Biochemist: The target is the copper-sensing transcriptional repressor CsoR from Pirellulaceae.

Target sequence: MLSDEDKKKMTNRLRRVVGQVEAVGRMIEADNECVDILMQLSAATGALGKIGEIVLEDHLKASITKTLNNRDPADRQAEIEELIALLRKYADV

Starting minibinder: DLQERAERLLIELGRIADEFYELVRSGRPPSSPDVERLLRDPESFVEEVIDEIIEVWREMFREGR

The two are predicted to dock like this:
Amino acid sequence: MLSDEDKKKMTNRLRRVVGQVEAVGRMIEADNECVDILMQLSAATGALGKIGEIVLEDHLKASITKTLNNRDPADRQAEIEELIALLRKYADV
Amino acid sequence: DLQERAERLLIELGRIADEFYELVRSGRPPSSPDVERLLRDPESFVEEVIDEIIEVWREMFREGR
């Protein structure tokens, strides 16, 4: 679970990405050059990917530590299966 | 297949954890380098597993474009 401080940091990162996406929209309306629009869109995509990476890393740290400290093999297996399901859900979107 | 690789890494984590608890209970020496690393430095081992999974996720994210 993310702390309140971590939630604020992540929300701020996401707000910046929203601003970048909105800027792409304005560039399209203003008939900006295709290369410039694509560069801005690529930057927004990269920033969004970084947010996803941070969220996943934080979740993995908590989940793997919990799994390794759980002495019940059935609970460990269930926790591993939940992580696999998370990865499958992302790939299917 | 990148998704299959990530799933195999997680399955291996479970297998390594199972062997870790068995070796601790029995007192026998580790049967593999991965279990030995977990016994010596659990935090470093966890970081390595996470880094591998994050790298696979990065590839999946870029290919999803």

Structural biologist: All structures and binding effects here are computed predictions, not measurements.

Biochemist: The first step is p.Gln3Met with p.Leu13Phe. On binder helix 1, Gln3 touches target Arg88 and Ala91, and Leu13 touches target Ile64 and Ile80. Is this likely to hurt the interaction?

Structural biologist: No, it should help, and this becomes the working design. Met3 meets target Leu87 and Arg88, while Phe13 adds target Thr67 and Leu68. The larger ring may fill that mostly hydrophobic patch better, though either edit could be responsible.

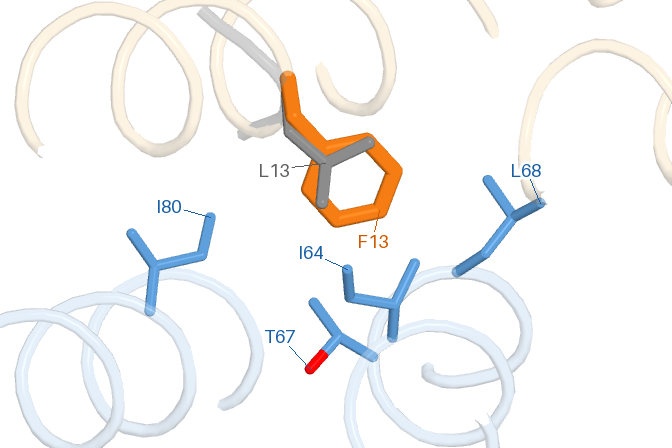
Binder p.Leu13Phe, old side chain gray and new orange, with target Ile64, Thr67, Leu68 and Ile80 in blue. Dashes in these pictures mark polar contacts in a single prediction; some don't hold up in repeat predictions, and the text doesn't count them.

Biochemist: On binder helix 3, Ile54 contacts target Glu53, Leu56, Glu57 and Leu60, and Phe61 contacts target Thr45 and Gly49. Predict how p.Ile54Met with p.Phe61Arg affects complex formation.

Structural biologist: It is predicted to be favoured, and both edits stay. Met54 keeps the same partners, and Arg61 hydrogen-bonds to the target's Gly49 backbone. Flexibility and added polarity may both contribute.

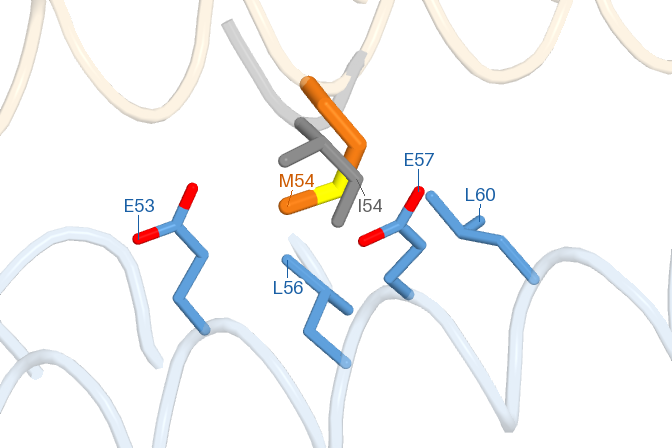
Binder p.Ile54Met with target Glu53, Leu56, Glu57 and Leu60.

Biochemist: Binder Leu10 rests against target Leu83 and Ile84, and Phe13 against the target's Ile64 patch. Is binding impaired by p.Leu10Phe with p.Phe13Tyr?

Structural biologist: Yes, severely in the prediction, so both are dropped. No reliable bound arrangement emerges; extra bulk or a buried hydroxyl might be why.

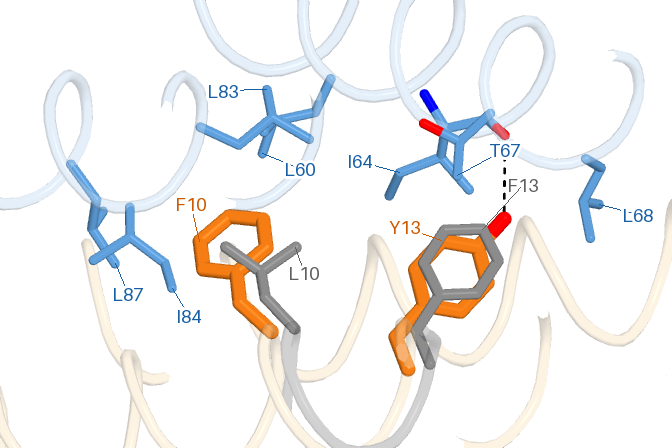
Binder p.Leu10Phe and p.Phe13Tyr with target Ile64, Leu68, Leu83 and Ile84.

Biochemist: Binder Glu48 has no lasting target contact. Is p.Glu48Asp likely to hurt?

Structural biologist: No, the predicted interaction stays about the same, and Glu48 remains. The shorter acid finds no partner either.

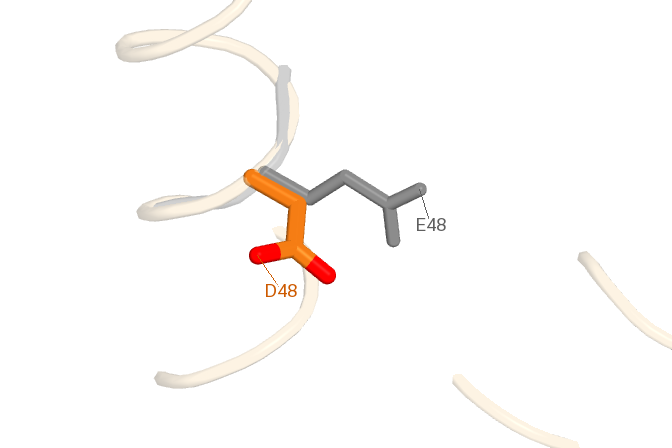
Binder p.Glu48Asp, with no target residue close enough to draw.

Biochemist: Binder Leu10 contacts target Leu83 and Ile84; Tyr21 touches target Arg71 and Arg76 and hydrogen-bonds to the Leu68 backbone. Predict the outcome of p.Leu10Phe with p.Tyr21Asp.

Structural biologist: Complex formation is predicted to be disfavoured, so neither stays. Phe10 adds target Leu60 and Leu87, and Asp21 forms salt bridges with both arginines, but binder Met54 loses Leu60. Charge pairing may not repay the loss of tyrosine's ring and hydrogen bond.

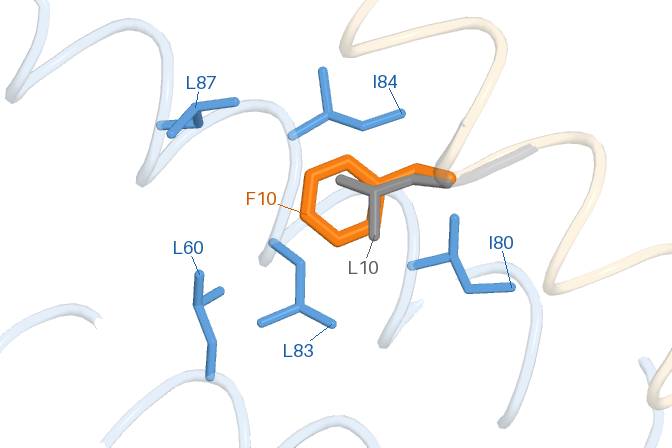
Binder p.Leu10Phe with target Leu60, Leu83, Ile84 and Leu87.

Biochemist: Binder Met3 touches target Leu87 and Arg88, Phe13 fills the target's Ile64 patch, and Arg58 pairs with target Glu53. Do p.Met3Arg, p.Phe13Leu and p.Arg58Val impair binding?

Structural biologist: Yes, predicted binding falls sharply, and all are discarded. Arg3 gains a salt bridge to target Asp92, but Val58 cannot form one, and Leu13 misses target Thr67 and Ile80. Reduced packing plausibly contributes.

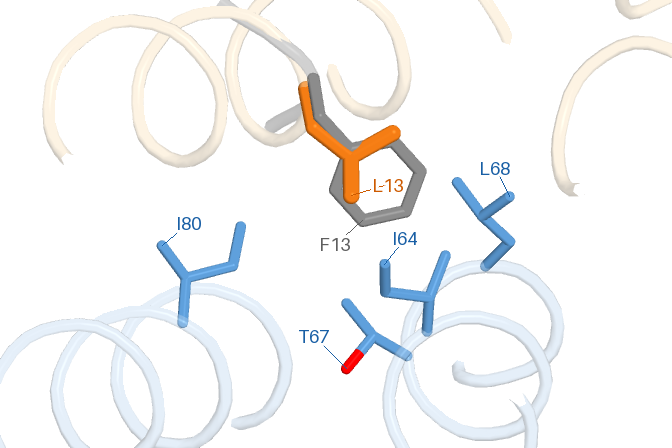
Binder p.Phe13Leu with target Ile64, Thr67, Leu68 and Ile80.

Biochemist: Binder Val49 grazes target Ile64, while Leu10 still meets target Leu83 and Ile84. Would p.Leu10Phe with p.Val49Tyr hurt?

Structural biologist: Yes, it is expected to, so the working design stands. Tyr49 reaches Ile64, but Phe10 again gains target Leu60 as binder Met54 loses it. That suggests crowding, although Phe10 never appears alone.

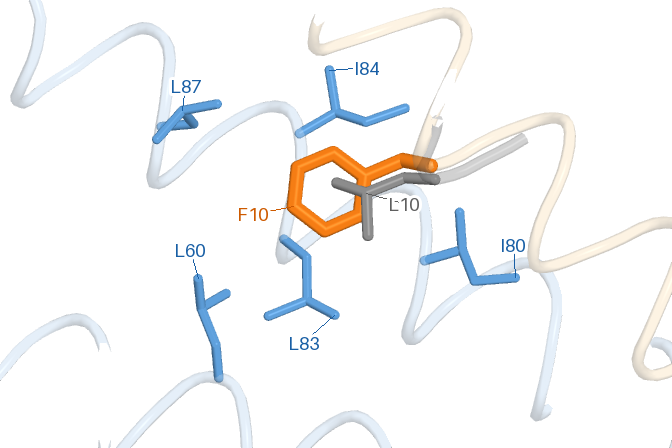
Binder p.Leu10Phe with target Leu60, Ile80, Leu83 and Ile84.

Biochemist: Binder Ala6 and Met60 skim target Leu87 and Ala91 respectively, and Leu38, on helix 2, contacts target Leu68. Predict the effect of p.Ala6Asn, p.Leu38Ala and p.Met60Ile.

Structural biologist: Complex formation is predicted to be disfavoured; none is kept. Asn6 and Ile60 settle against those neighbours, but Ala38 loses Leu68, perhaps leaving a hydrophobic gap.

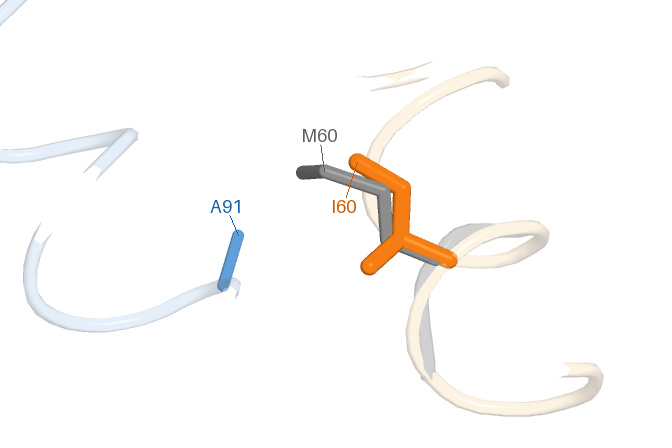
Binder p.Met60Ile with target Ala91.

Biochemist: Binder Trp57 lies against target Leu56, Leu87, Tyr90 and Ala91. Is binding impaired by p.Trp57His?

Structural biologist: Not at all; predicted binding is enhanced, and His57 stays. It retains only Leu56, while binder Ile53 picks up Leu87 and binder Met60 picks up Ala91. The smaller ring may let its neighbours seat better.

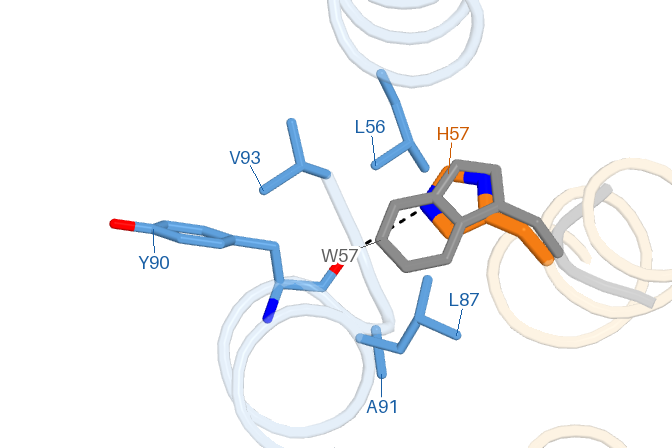
Binder p.Trp57His with target Leu56, Leu87, Tyr90 and Ala91.

Biochemist: Binder Leu10 sits on target Leu83 and Ile84, and Asp18 forms a salt bridge with target Arg76. Is p.Leu10Ile with p.Asp18Val likely to hurt?

Structural biologist: Yes, a large loss is predicted, and both are dropped. The binder has no dependable placement. Removing the charge or branching nearer the helix backbone could be responsible.

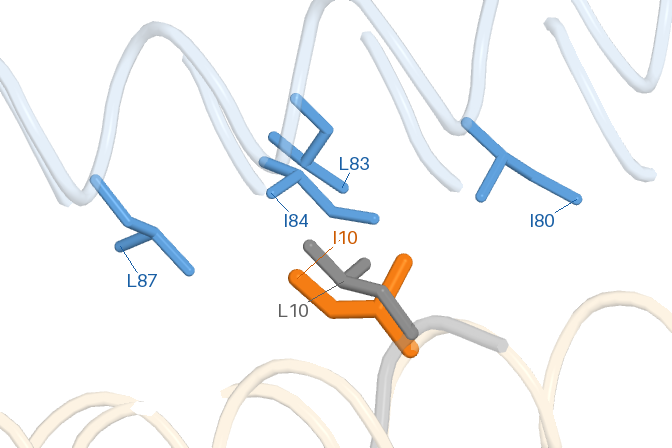
Binder p.Leu10Ile with target Ile80, Leu83, Ile84 and Leu87.

Biochemist: Binder Arg61 now touches target Gly49, Asp92 and Val93, pairs with target Glu53 and hydrogen-bonds to the Val93 backbone. Predict the outcome of p.Arg61Ile.

Structural biologist: Complex formation is predicted to be strongly disfavoured, so Arg61 remains. Isoleucine holds no stable contact, suggesting this acidic region calls for arginine's reach, charge and hydrogen bonding.

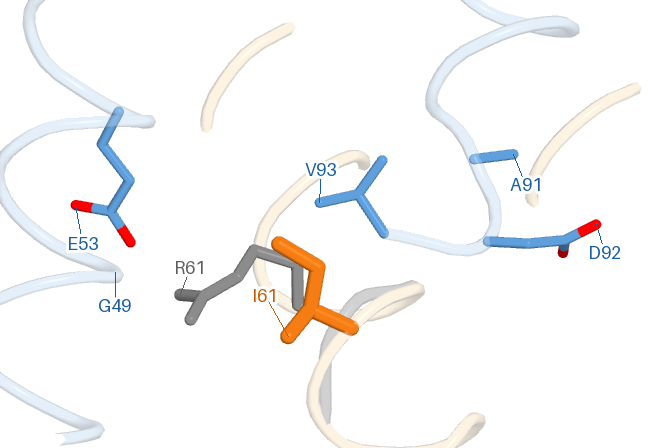
Binder p.Arg61Ile with target Gly49, Glu53, Asp92 and Val93.

Biochemist: Binder Met3 contacts target Leu87 and Arg88, and Ile50 contacts target Lys61. Do p.Met3Phe and p.Ile50Pro impair binding?

Structural biologist: Yes, greatly in the prediction; neither stays. No credible complex emerges. Proline lacks the backbone hydrogen that helices rely on, so it may disrupt helix 3.

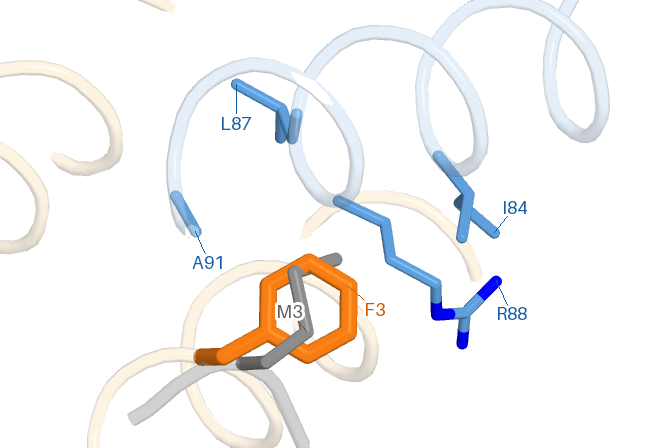
Binder p.Met3Phe with target Ile84, Leu87, Arg88 and Ala91.

Biochemist: Binder Val46 rests on target Ile64, Val49 brushes it, and Ile50 meets target Lys61. Would p.Val46Ile, p.Val49His and p.Ile50Val hurt?

Structural biologist: Yes, the predicted interaction is far poorer, and the set is discarded. The placement is too uncertain to explain why, though polar histidine may suit Ile64 poorly.

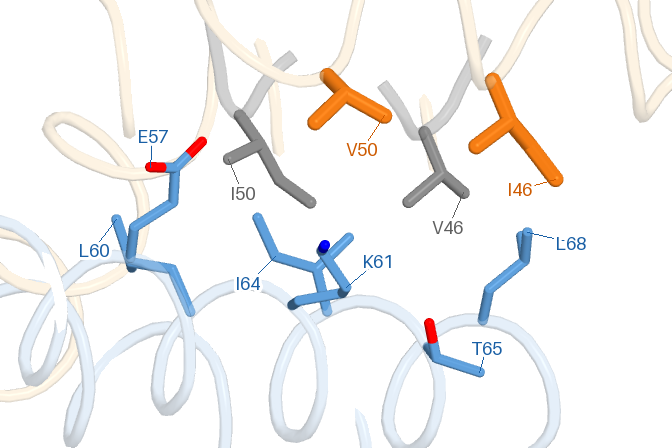
Binder p.Ile50Val and p.Val46Ile, overlaid on the earlier pose, with target Leu60, Lys61 and Ile64.

Biochemist: Binder Ile50 touches target Lys61, while Glu52 has no consistent target partner. Predict the effect of p.Ile50Val with p.Glu52Gln.

Structural biologist: Complex formation is predicted to be favoured, and both join the working design. Val50 contacts target Leu60 and Lys61; Gln52 remains unengaged. Better fit or less negative charge could help, and valine alone seems unlikely to explain the previous step.

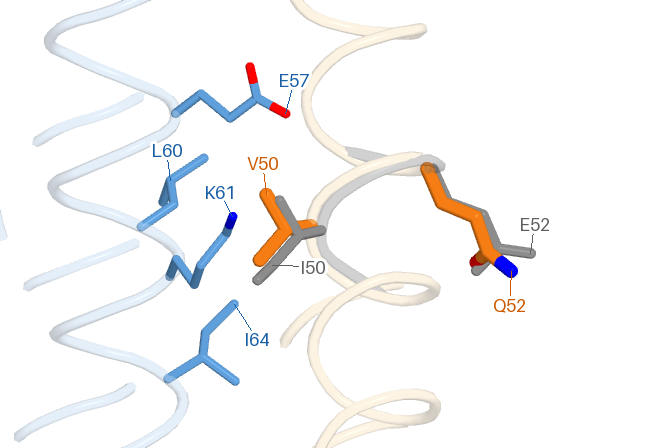
Binder p.Ile50Val and p.Glu52Gln with target Glu57, Leu60, Lys61 and Ile64.

Biochemist: Binder Glu48 and Gly64 lack stable target contacts. Is binding impaired by p.Glu48Asp with p.Gly64Asn?

Structural biologist: No, it is predicted to be preserved, but neither is adopted. Asn64 hydrogen-bonds to target Asp92, perhaps merely replacing a bond to water.

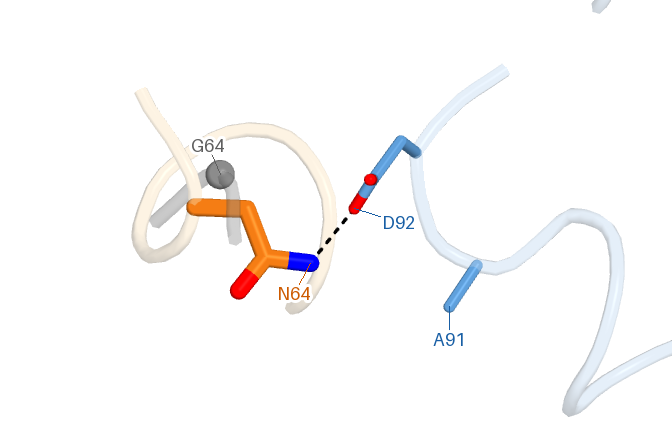
Binder p.Gly64Asn with target Ala91 and Asp92.

Biochemist: Binder Val24 has no regular target contact, Leu38 meets target Leu68, and Val49 grazes target Ile64. Are p.Val24Leu, p.Leu38Val and p.Val49Leu likely to hurt?

Structural biologist: No, they are expected to help, and all carry forward. Leu24 stays unengaged, Val38 retains Leu68, and Leu49 now rests against Ile64. Its longer reach is a plausible, but not isolated, cause.

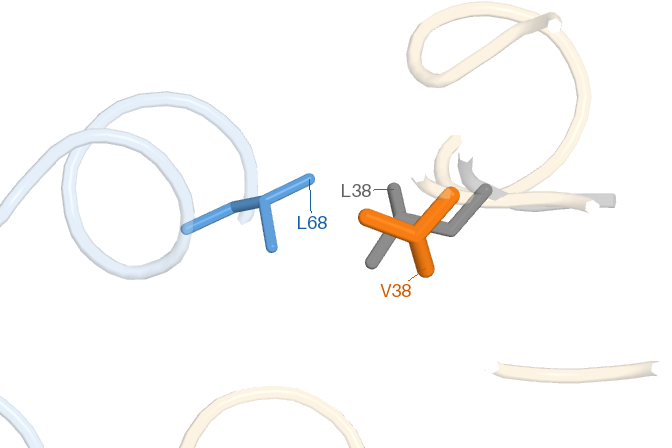
Binder p.Leu38Val with target Leu68.

Biochemist: Binder Val46 contacts target Ile64, and Met54 spans target Glu53, Leu56, Glu57 and Leu60. Predict the outcome of p.Val46Phe with p.Met54Arg.

Structural biologist: Complex formation is predicted to be heavily disfavoured; both are dropped. Without a trustworthy arrangement, ring crowding and charge buried against leucines are only possibilities.

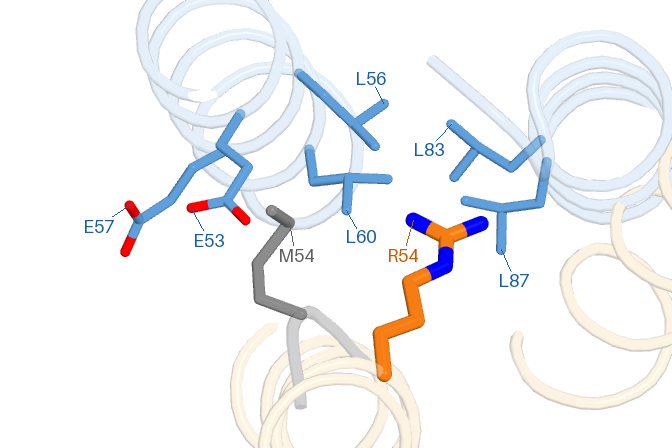
Binder p.Met54Arg, overlaid on the earlier pose, with target Glu53, Leu56, Glu57 and Leu60.

Biochemist: Binder Ala17 lightly brushes target Leu68 and Arg76, as Gly64 does target Asp92. Do p.Ala17Leu and p.Gly64Asn impair binding?

Structural biologist: No, predicted binding is about the same, and the working design stands. Leu17 contacts target Thr67, Leu68 and Arg76, and Asn64 meets Asp92. The contacts don't explain the absence of a gain.

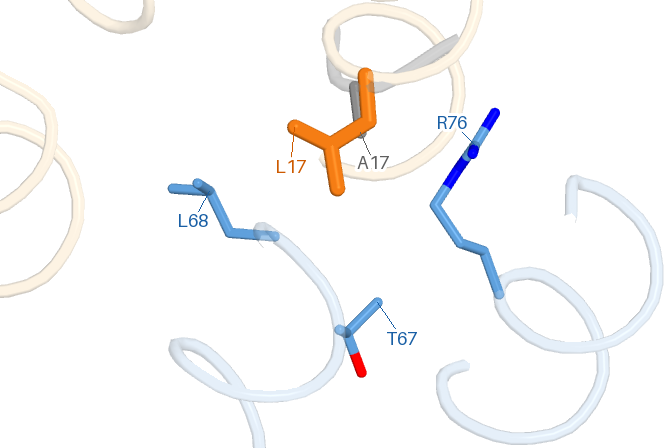
Binder p.Ala17Leu with target Thr67, Leu68 and Arg76.

Biochemist: Which design is best overall?

Structural biologist: The one carrying p.Gln3Met, p.Leu13Phe, p.Val24Leu, p.Leu38Val, p.Val49Leu, p.Ile50Val, p.Glu52Gln, p.Ile54Met, p.Trp57His and p.Phe61Arg. It is predicted to be far better than the start, with a confidently modelled interface.

Final sequence: DLMERAERLLIEFGRIADEFYELLRSGRPPSSPDVERVLRDPESFVEELVDQIMEVHREMRREGR

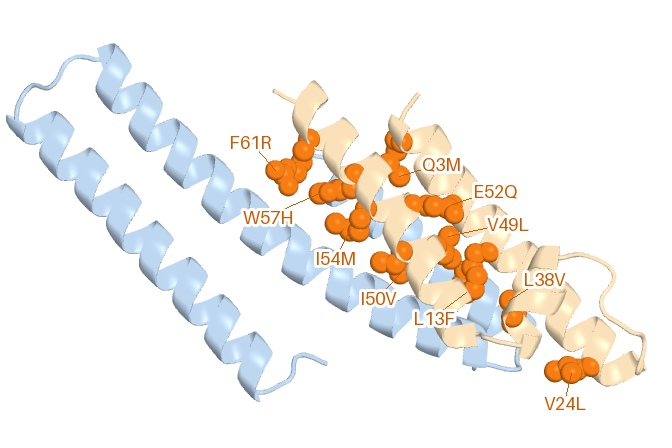
The final complex, target pale blue and binder pale orange, with side chains changed from the start as orange spheres.

Biochemist: What does this target want from a binder?

Structural biologist: The predictions favour a fitted hydrophobic centre: binder Phe13, Val38, Val46 and Leu49 around target Ile64 and Leu68; binder Val50, Ile53 and Met54 around target Leu60; and binder Met3 and Leu10 along target Leu83, Ile84 and Leu87.

Around it, they favour polar partners. Binder Glu7 and Asp18 pair with target Arg88 and Arg76 respectively, and binder Tyr21 hydrogen-bonds to the target's Leu68 backbone. The clearest evidence, from single edits, supports long, positive Arg61 beside target Glu53, and histidine over tryptophan at binder position 57, which in the final model hydrogen-bonds to the backbones of target Tyr90 and Val93.

They disfavour isoleucine at binder position 61 and, less certainly because edits come in groups, phenylalanine at 10 or 46, rings at 49, alanine at 38 and proline within helix 3. Added contacts alone do not ensure better predicted binding.